# Mutating an antibody Fv against a putative pre-16S rRNA nuclease

The target is a putative pre-16S rRNA nuclease from Bacillota.

Target (residues written without a prefix): MRILGLDYGSKTIGVAVCDPFGWTAQGIETIERKEENNLVASIARLGEIIDQYKVEKIVLGLPKNMNNTEGERVEKTKQFQNRLIREFDLEVILWDERLSTMGASRALTAADMSAKKQKKVIDKMAAVFILQGYLDCH

Starting Fv (heavy chain H: and light chain L:, each numbered sequentially): VH: QITLKESGPTLVKPTQTLTLTCTVSGFSETKAYDNWIRQPPGKALEWLGVINDDGYKKYNAAFMSRLTITKDNSKNQVVLTMNNMDPVDTATYYCARSDSDKFGIYFEYWGQGTLVTVSS VL: DIQMTQSPSSLSASVGDRVTITCKASQDIIHKLAWYQQKPGKAPKLLIYDASTRYTGVPDRFSGSGYGTDFTFTISSLQPEDIATYFCQQYRSAPLTFGQGTKLEIK

Predicted starting complex, target first:
């Protein structure tokens, strides 16, 4: 089973996929959003990725921070979830990284590397972190 | 309905390359993940690697430097190639299939196995 | 790599006895555990997957339980045809790894 992990941001969508057995998440691309209100190009690109990897399920990350803007980001994420379900007819799981702390902590320990060397890949790794957290609990 | 059968040499000299072929008979309605697994005499099974119809491959890191798995979908054959054989590689070699449409891998179908002896 | 350790390594029991075999993982594997039966000179047969789900056609006397690192396989009433070696296997991560096996004999 291939599962797609998504980090839905205002300017970008981070994309990760797992191996067919759900062991390891790997980052595959970051989709740039030219306009936040227009998802047509982003959905088209996600469709290509879904077809290429034969994706059967999507894990969509929930916003991490509890500040004044989280409510709006959560609602936009839920709207995106609904759009993904309509377009692709796939199960879309919302995943809060805070709920997978134990699993995510083990993955971070296994990847124990210099934080400075990892800074360049942090933006590509957000979707990986979301998907790996889901895999570690399921 | 699904049947797997290993074929190839039963005796190999040290340093030689082993080539084993798994022939799959029957048809599955689910995804097929074909594996090579070996069992040294009196020891635990060792997973060597997996391949699927889309060319996805994963090898056990302990064998990765000398291991190649290929699949010919037109012939329903899965081929194991293992270089630089050593007497410690003496084992019964199995092909096995996972036919699950869920993630994770456990072996629903097994070949009969073939004993490969590596000796001078 | 995740090591799988079985106990006991061998076991003798009488027909009708309840038999219990344990398998311990060196790391958390959640429910990603399978049990196999292997008779002499034969390939393994799948009995249990996802720790507790019987595979199609497997008799009800075979059962499994556990989560995380500690797993149990049980034969509720041993039959003469149950003479075999039994293995656990984890599929939480690559490489897939197997227990060393438990050889079951009839007294």
């Amino acid at each position: 089973m291939r599962i797609l992990g998504l980090d839905y941001g205002s300017k970008t969508i981070g994309v990760a996929v797992c191996d067919p057995f759900g062991w390891t998440a790997q980052g595959i691309e970051t989709i740039e959003r030219k306009e936040e209100n227009n998802l047509v190009a982003s959905i088209a690109r996600l469709g290509e990725i879904i077809d290429q990897y034969k994706v059967e399920k999507i894990v969509l990350g929930l916003p991490k921070n509890m500040n004044n803007t989280e409510g709006e980001r959560v609602e936009k994420t839920k709207q995106f979830q609904n759009r993904l379900i309509r377009e692709f007819d796939l199960e879309v799981i919302l995943w809060d990284e805070r709920l997978s702390t134990m699993g995510a902590s083990r993955a971070l320990t296994a990847a124990d590397m210099s934080a400075k060397k990892q800074k360049k890949v942090i933006d590509k790794m957000a979707a990986v972190f979301i998907l790996q957290g889901y895999l570690d609990c399921h | 309905q699904i049947t797997l059968k290993e074929s190839g040499p039963t005796l190999v000299k040290p340093t030689q390359t082993l080539t084993l072929t798994c022939t799959v008979s029957g048809f599955s309605e689910t995804k097929a993940y074909d594996n090579w697994i070996r069992q040294p005499p009196g020891k635990a099974l060792e997973w060597l690697g997996v391949i699927n119809d889309d060319g996805y491959k994963k090898y056990n890191a302990a064998f990765m430097s000398r291991l190649t798995i290929t699949k010919d979908n037109s012939k329903n054959q899965v081929v194991l190639t293992m270089n630089n054989m050593d007497p410690v590689d003496t084992a019964t070699y199995y092909c096995a299939r996972s036919d699950s449409d869920k993630f994770g891998i456990y072996f629903e179908y097994w070949g009969q196995g073939t004993l490969v002896t590596v000796s001078s | 790599d995740i090591q799988m350790t079985q106990s006991p390594s061998s076991l003798s029991a009488s027909v009708g006895d309840r038999v219990t075999i344990t398998c311990k993982a060196s790391q958390d594997i959640i429910h990603k555990l399978a049990w196999y039966q292997q008779k002499p000179g034969k390939a393994p047969k799948l009995l249990i997957y996802d720790a507790s789900t019987r595979y199609t056609g497997v008799p009800d006397r075979f059962s499994g339980s556990g989560y995380g690192t500690d797993f149990t396989f049980t034969i509720s009433s041993l039959q003469p045809e149950d003479i075999a070696t039994y293995f656990c296997q984890q599929y939480r991560s690559a490489p897939l790894t197997f227990g060393q096996g438990t050889k079951l004999e009839i007294k």

All structures and effects on binding described here are computed, not measured in experiments.

## H:D101R

H:D101, in CDR-H3, only grazes target M1. The model says that arginine here strengthens the interface, and the mutation is kept. H:R101 also only grazes M1, so the contacts do not explain the gain.

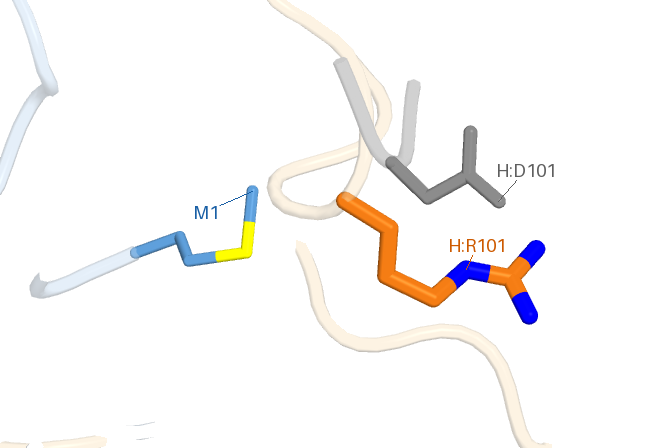
H:D101R beside target M1, with the old binder superposed on the new pose, the old side chain gray, the new one orange and the target blue. Each close-up shows one of several predicted models, with close polar atoms joined by dashes; the discussion ignores those that don't recur across predictions.

## H:Y33V, H:N52M and L:H31Y

H:Y33, in CDR-H1, hydrogen-bonds to the backbone of target M1 and P20 and lies against F21. H:N52, in CDR-H2, also touches F21, while L:H31, in CDR-L1, rests on C137. Relative to the best design so far, this mutant is predicted to bind worse, and it is set aside.

H:V33 keeps the F21 contact but loses the hydrogen bonds. H:M52 touches P20 and F21, and L:Y31 meets target H138 and bonds to its backbone. Elsewhere, H:K58 loses F21 and W23. The losses may outweigh the new contacts, but no single mutation can be blamed.

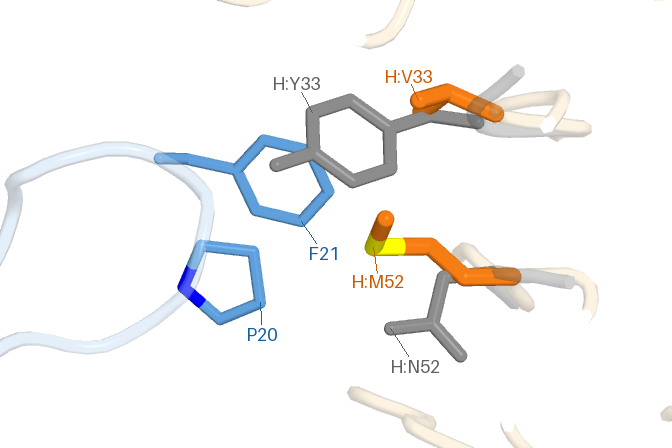
H:Y33V and H:N52M with target P20 and F21, the old binder superposed on the new pose.

## H:F103Y and L:K32G

H:F103, in CDR-H3, sits among target M1, I3, Y134, L135 and H138. L:K32, in CDR-L1, hydrogen-bonds to the backbone of H138. When these mutations are introduced, the predicted complex is far weaker, and neither is kept.

The model cannot place this mutant reliably. A hydroxyl may be costly in that largely nonpolar patch, and glycine has no side chain to replace the lysine's bond; either could be responsible.

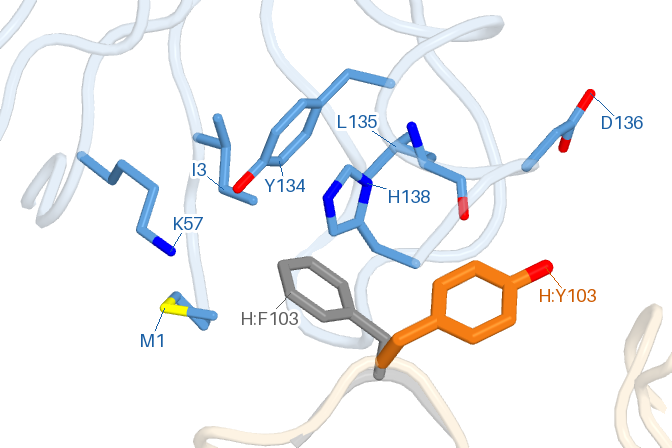
H:F103Y superposed on the earlier pose, with target M1, I3, K57, Y134, L135, D136 and H138.

## H:Y33W and L:S93Y

H:Y33 bonds to the backbone of M1 and P20 and touches F21, whereas L:S93, in CDR-L3, just brushes W23. The pair of mutations leaves the Fv a much weaker binder in the model, and it is discarded.

No dependable pose emerges. Both replacements add bulk, so crowding around the target loop carrying F21 and W23 is a plausible cause.

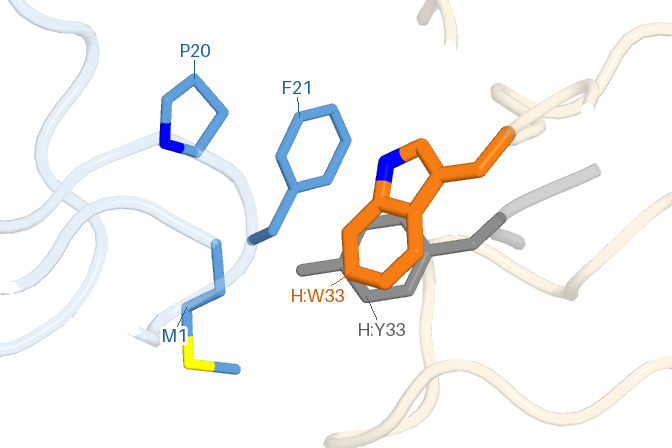
H:Y33W with target M1, P20 and F21.

## L:I30L and L:A94P

L:I30, in CDR-L1, touches D136 on a target helix, and L:A94, in CDR-L3, lies against W23. The predicted verdict on binding is an improvement, and both mutations are carried forward.

Each new residue keeps the same partner, and L:H31 gains a hydrogen bond to the backbone of H138. Proline may stiffen its loop beside W23, and leucine may let CDR-L1 settle differently, but their contributions cannot be separated.

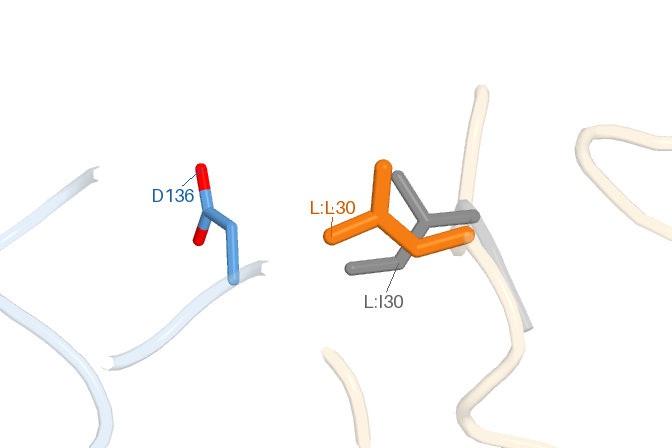
L:I30L beside target D136.

## H:K58H

H:K58, in CDR-H2, lies across target F21 and W23. According to the model, histidine leaves the interface about as strong as before, so lysine stays. H:H58 touches the same rings, which suggests that this position supplies packing surface more than charge.

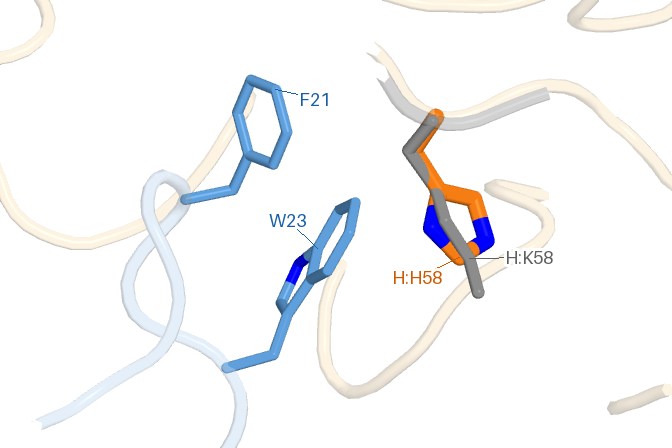
H:K58H with target F21 and W23.

## H:Y33N

This mutation alone replaces the tyrosine that touches F21 and bonds to the backbone of M1 and P20. Compared with the best design so far, the mutant is expected to bind far worse, and H:Y33 is retained.

There is no trustworthy pose to inspect. With the neighboring residues as they stand, the shorter asparagine probably cannot make up for the tyrosine's reach and ring surface.

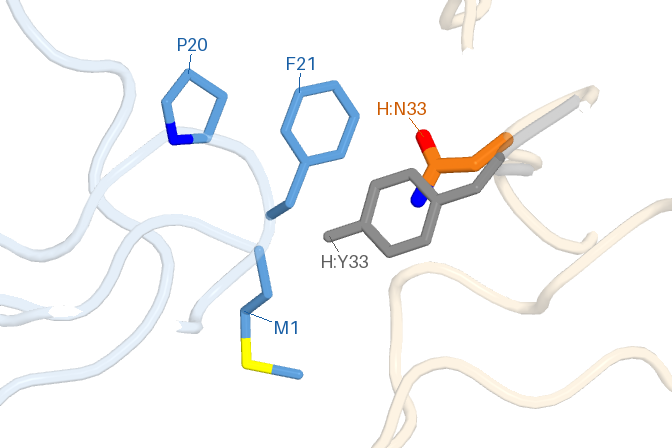
H:Y33N superposed on the earlier pose, with target M1, P20 and F21.

## H:K58S and L:P94I

H:K58 contacts F21 and W23, and L:P94 contacts W23. With both mutations introduced, the modelled complex is weaker, and they are dropped.

L:I94 still meets W23, but H:S58 reaches only F21. Serine is probably too short to span both rings, though losing the rigid proline may also matter.

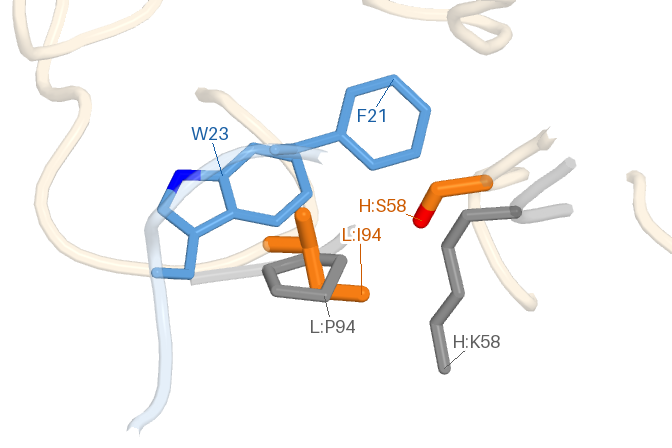
H:K58S and L:P94I with target F21 and W23.

## H:K58F, H:S100T and H:F103M

H:K58 spans F21 and W23. In CDR-H3, H:S100 skims M1, and H:F103 contacts M1, I3, Y134 and H138. These mutations make the Fv a stronger predicted binder, and all three are adopted.

H:F58 meets both target rings, and H:T100 still only skims M1. H:M103 touches I3, Y134, L135 and H138, while H:R101 now rests on M1. L:K32 gains contact with D136, and L:H31 loses its bond to H138. Aromatic packing by H:F58 and the flexible fit of H:M103 are both plausible contributors, but neither is isolated.

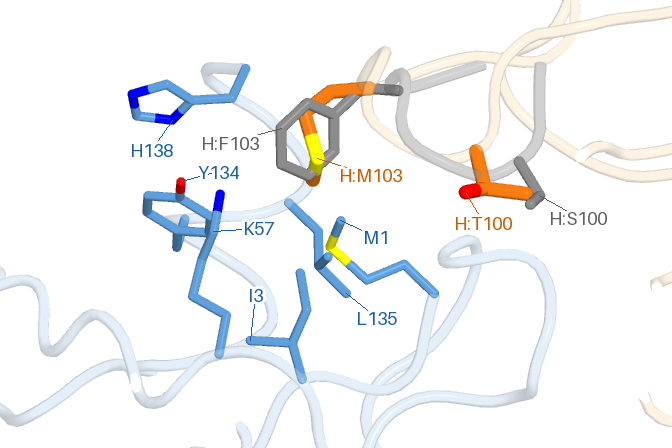
H:F103M and H:S100T with target M1, I3, K57, Y134, L135 and H138.

## H:E29D and H:D54K

H:E29, in CDR-H1, has no lasting contact with the target. H:D54, in CDR-H2, forms a salt bridge with the target's K54. The computed verdict is improved binding, and both mutations join the design.

H:D29 still lacks a steady partner. H:K54 lies against target K54 and forms a salt bridge with E56. H:N52 gains a hydrogen bond to the backbone of P20, and L:H31 recovers its bond to H138, although H:D53 now sits near the like-charged E56. The new charge pairing and hydrogen bonds may outweigh that repulsion; an indirect effect of H:E29D remains possible.

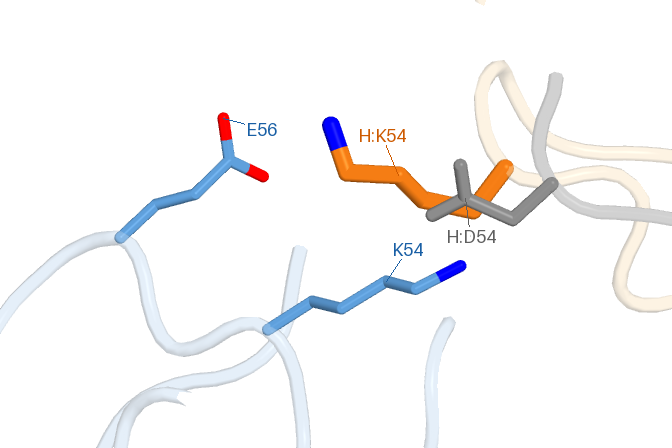
H:D54K with target K54 and E56.

## H:Y33N, H:N52S and H:M103I

H:Y33 and H:N52 both touch F21 and bond to the backbone of P20, with H:Y33 also bonding to M1. H:M103 contacts I3, Y134, L135 and H138. The model finds the interface about equally strong with these mutations, and the best design so far is unchanged.

H:N33 and H:S52 keep F21 but lose the hydrogen bonds, and H:R101 no longer rests on M1. H:I103 keeps the methionine's partners. H:Y33N was very damaging alone in an earlier design, so its cost appears to depend on context. The accompanying mutations, or those adopted since, may compensate, but the contacts do not show how.

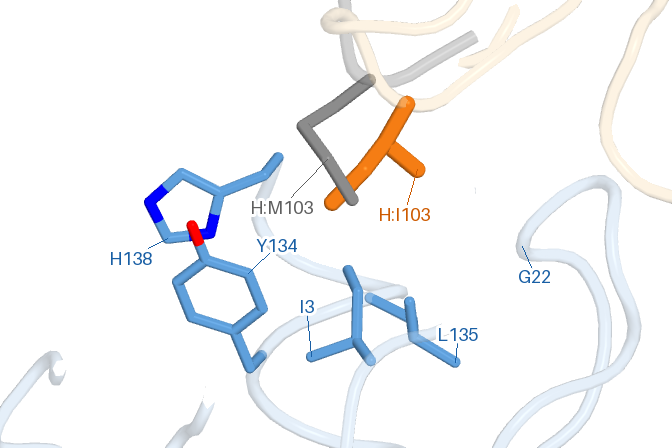
H:M103I with target I3, G22, Y134, L135 and H138.

## H:N52V, H:F58W and L:H31L

H:N52 bonds to P20 and touches F21, H:F58 covers F21 and W23, and L:H31 touches C137 and bonds to H138. Against the best design so far, this mutant is predicted to bind much worse, and it is rejected.

The model finds no convincing placement. Valine and leucine side chains cannot form hydrogen bonds, and tryptophan may be too large beside the target rings. Any of these could contribute.

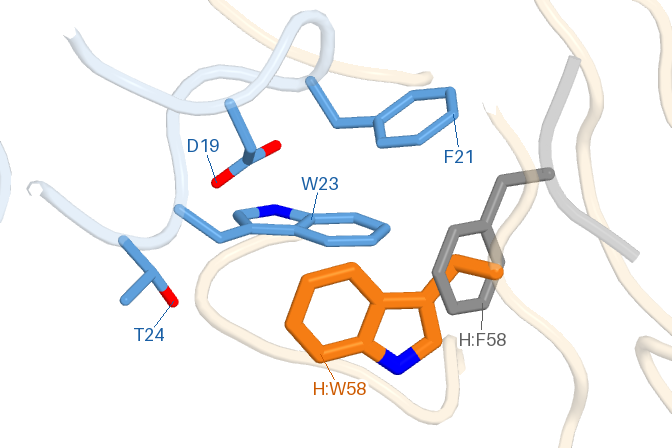
H:F58W with target D19, F21, W23 and T24.

## H:I105M

H:I105, in CDR-H3, nestles against F21 and W23. When methionine is introduced, the computed complex is about as tight as before, and isoleucine stays. H:M105 has the same partners, suggesting that this nonpolar contact tolerates some variation in shape.

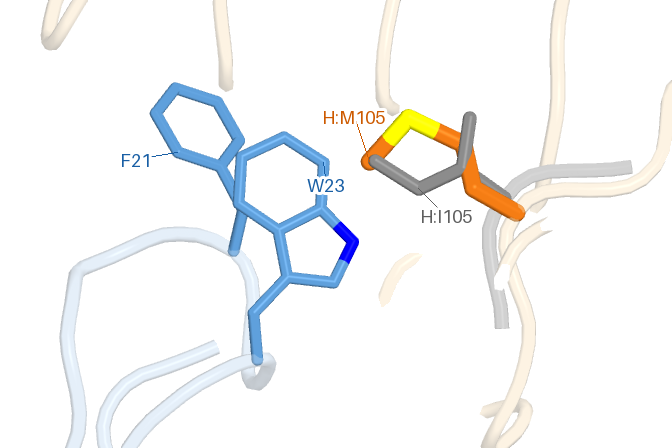
H:I105M with target F21 and W23.

## H:N52H and H:R101S

H:N52 bonds to the backbone of P20 and touches F21, while H:R101 rests on M1. The mutations leave the Fv a far weaker predicted binder and are not kept.

H:H52 touches P20 and F21 without the hydrogen bond, and H:S101 scarcely reaches M1. H:D53 is no longer close to E56, but any relief seems insufficient. A bulkier residue at H:52, the loss of the long arginine, or both may explain the decline.

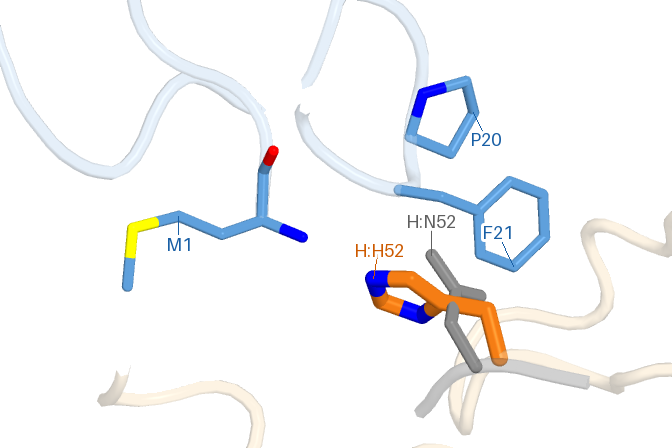
H:N52H with target M1, P20 and F21.

## L:L96D

L:L96, in CDR-L3, makes only glancing contact with W23. The model's verdict is greatly worsened binding, so leucine remains.

The mutant has no reliable pose, and so light a contact hardly explains the loss. Aspartate may bury a charge near W23 or disturb the pairing of the heavy and light chains, to which this position commonly contributes.

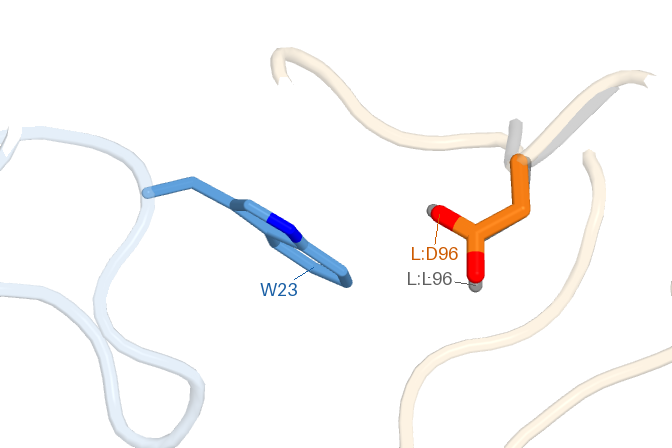
L:L96D superposed on the earlier pose, beside target W23.

## The resulting design

The best design overall carries H:E29D, H:D54K, H:K58F, H:S100T, H:D101R, H:F103M, L:I30L and L:A94P. It is predicted to bind far better than the starting Fv, and its interface is modelled with confidence.

Its sequence: VH: QITLKESGPTLVKPTQTLTLTCTVSGFSDTKAYDNWIRQPPGKALEWLGVINDKGYKFYNAAFMSRLTITKDNSKNQVVLTMNNMDPVDTATYYCARSDTRKMGIYFEYWGQGTLVTVSS VL: DIQMTQSPSSLSASVGDRVTITCKASQDILHKLAWYQQKPGKAPKLLIYDASTRYTGVPDRFSGSGYGTDFTFTISSLQPEDIATYFCQQYRSPPLTFGQGTKLEIK

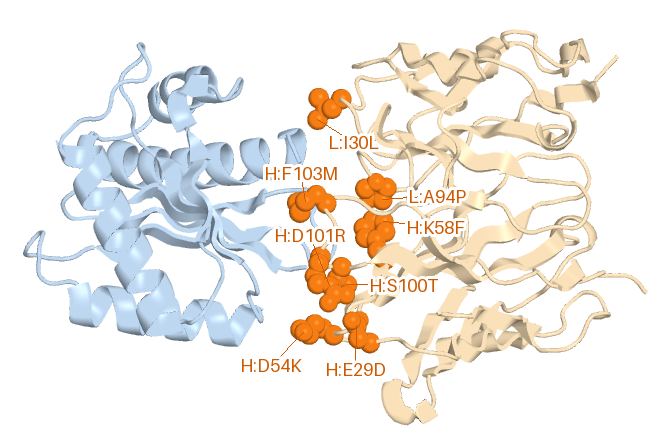
The whole final complex, with the target pale blue, the binder pale orange and the side chains that differ from the start as orange spheres.

## What this target wants from a binder

The predictions favor a nonpolar cradle for the target loop bearing P20, F21 and W23. H:V50, H:Y56, H:F58, H:I105 and L:P94 provide it, and methionine serves about equally at H:105. H:Y33 and H:N52 add hydrogen bonds to the target backbone. Tyrosine and asparagine are the safest choices there, although one combination with smaller polar residues holds level.

At the patch formed by target I3, Y134, L135 and H138, the predictions favor a hydrophobic residue such as methionine at H:103, with arginine at H:101 beside M1. Polar contacts complete the interface: H:K31 and H:K54 pair with E56, L:R92 pairs with D136, and L:H31 and L:K32 bond to the backbone at the target's C-terminal end.

The clearest things to avoid are aspartate at L:96 and asparagine introduced alone at H:33. With less certainty, because they appear only in combinations, the predictions also disfavor valine or tryptophan at H:33, bulky or nonpolar residues at H:52, serine or tryptophan at H:58, serine at H:101, tyrosine at H:103 and glycine at L:32.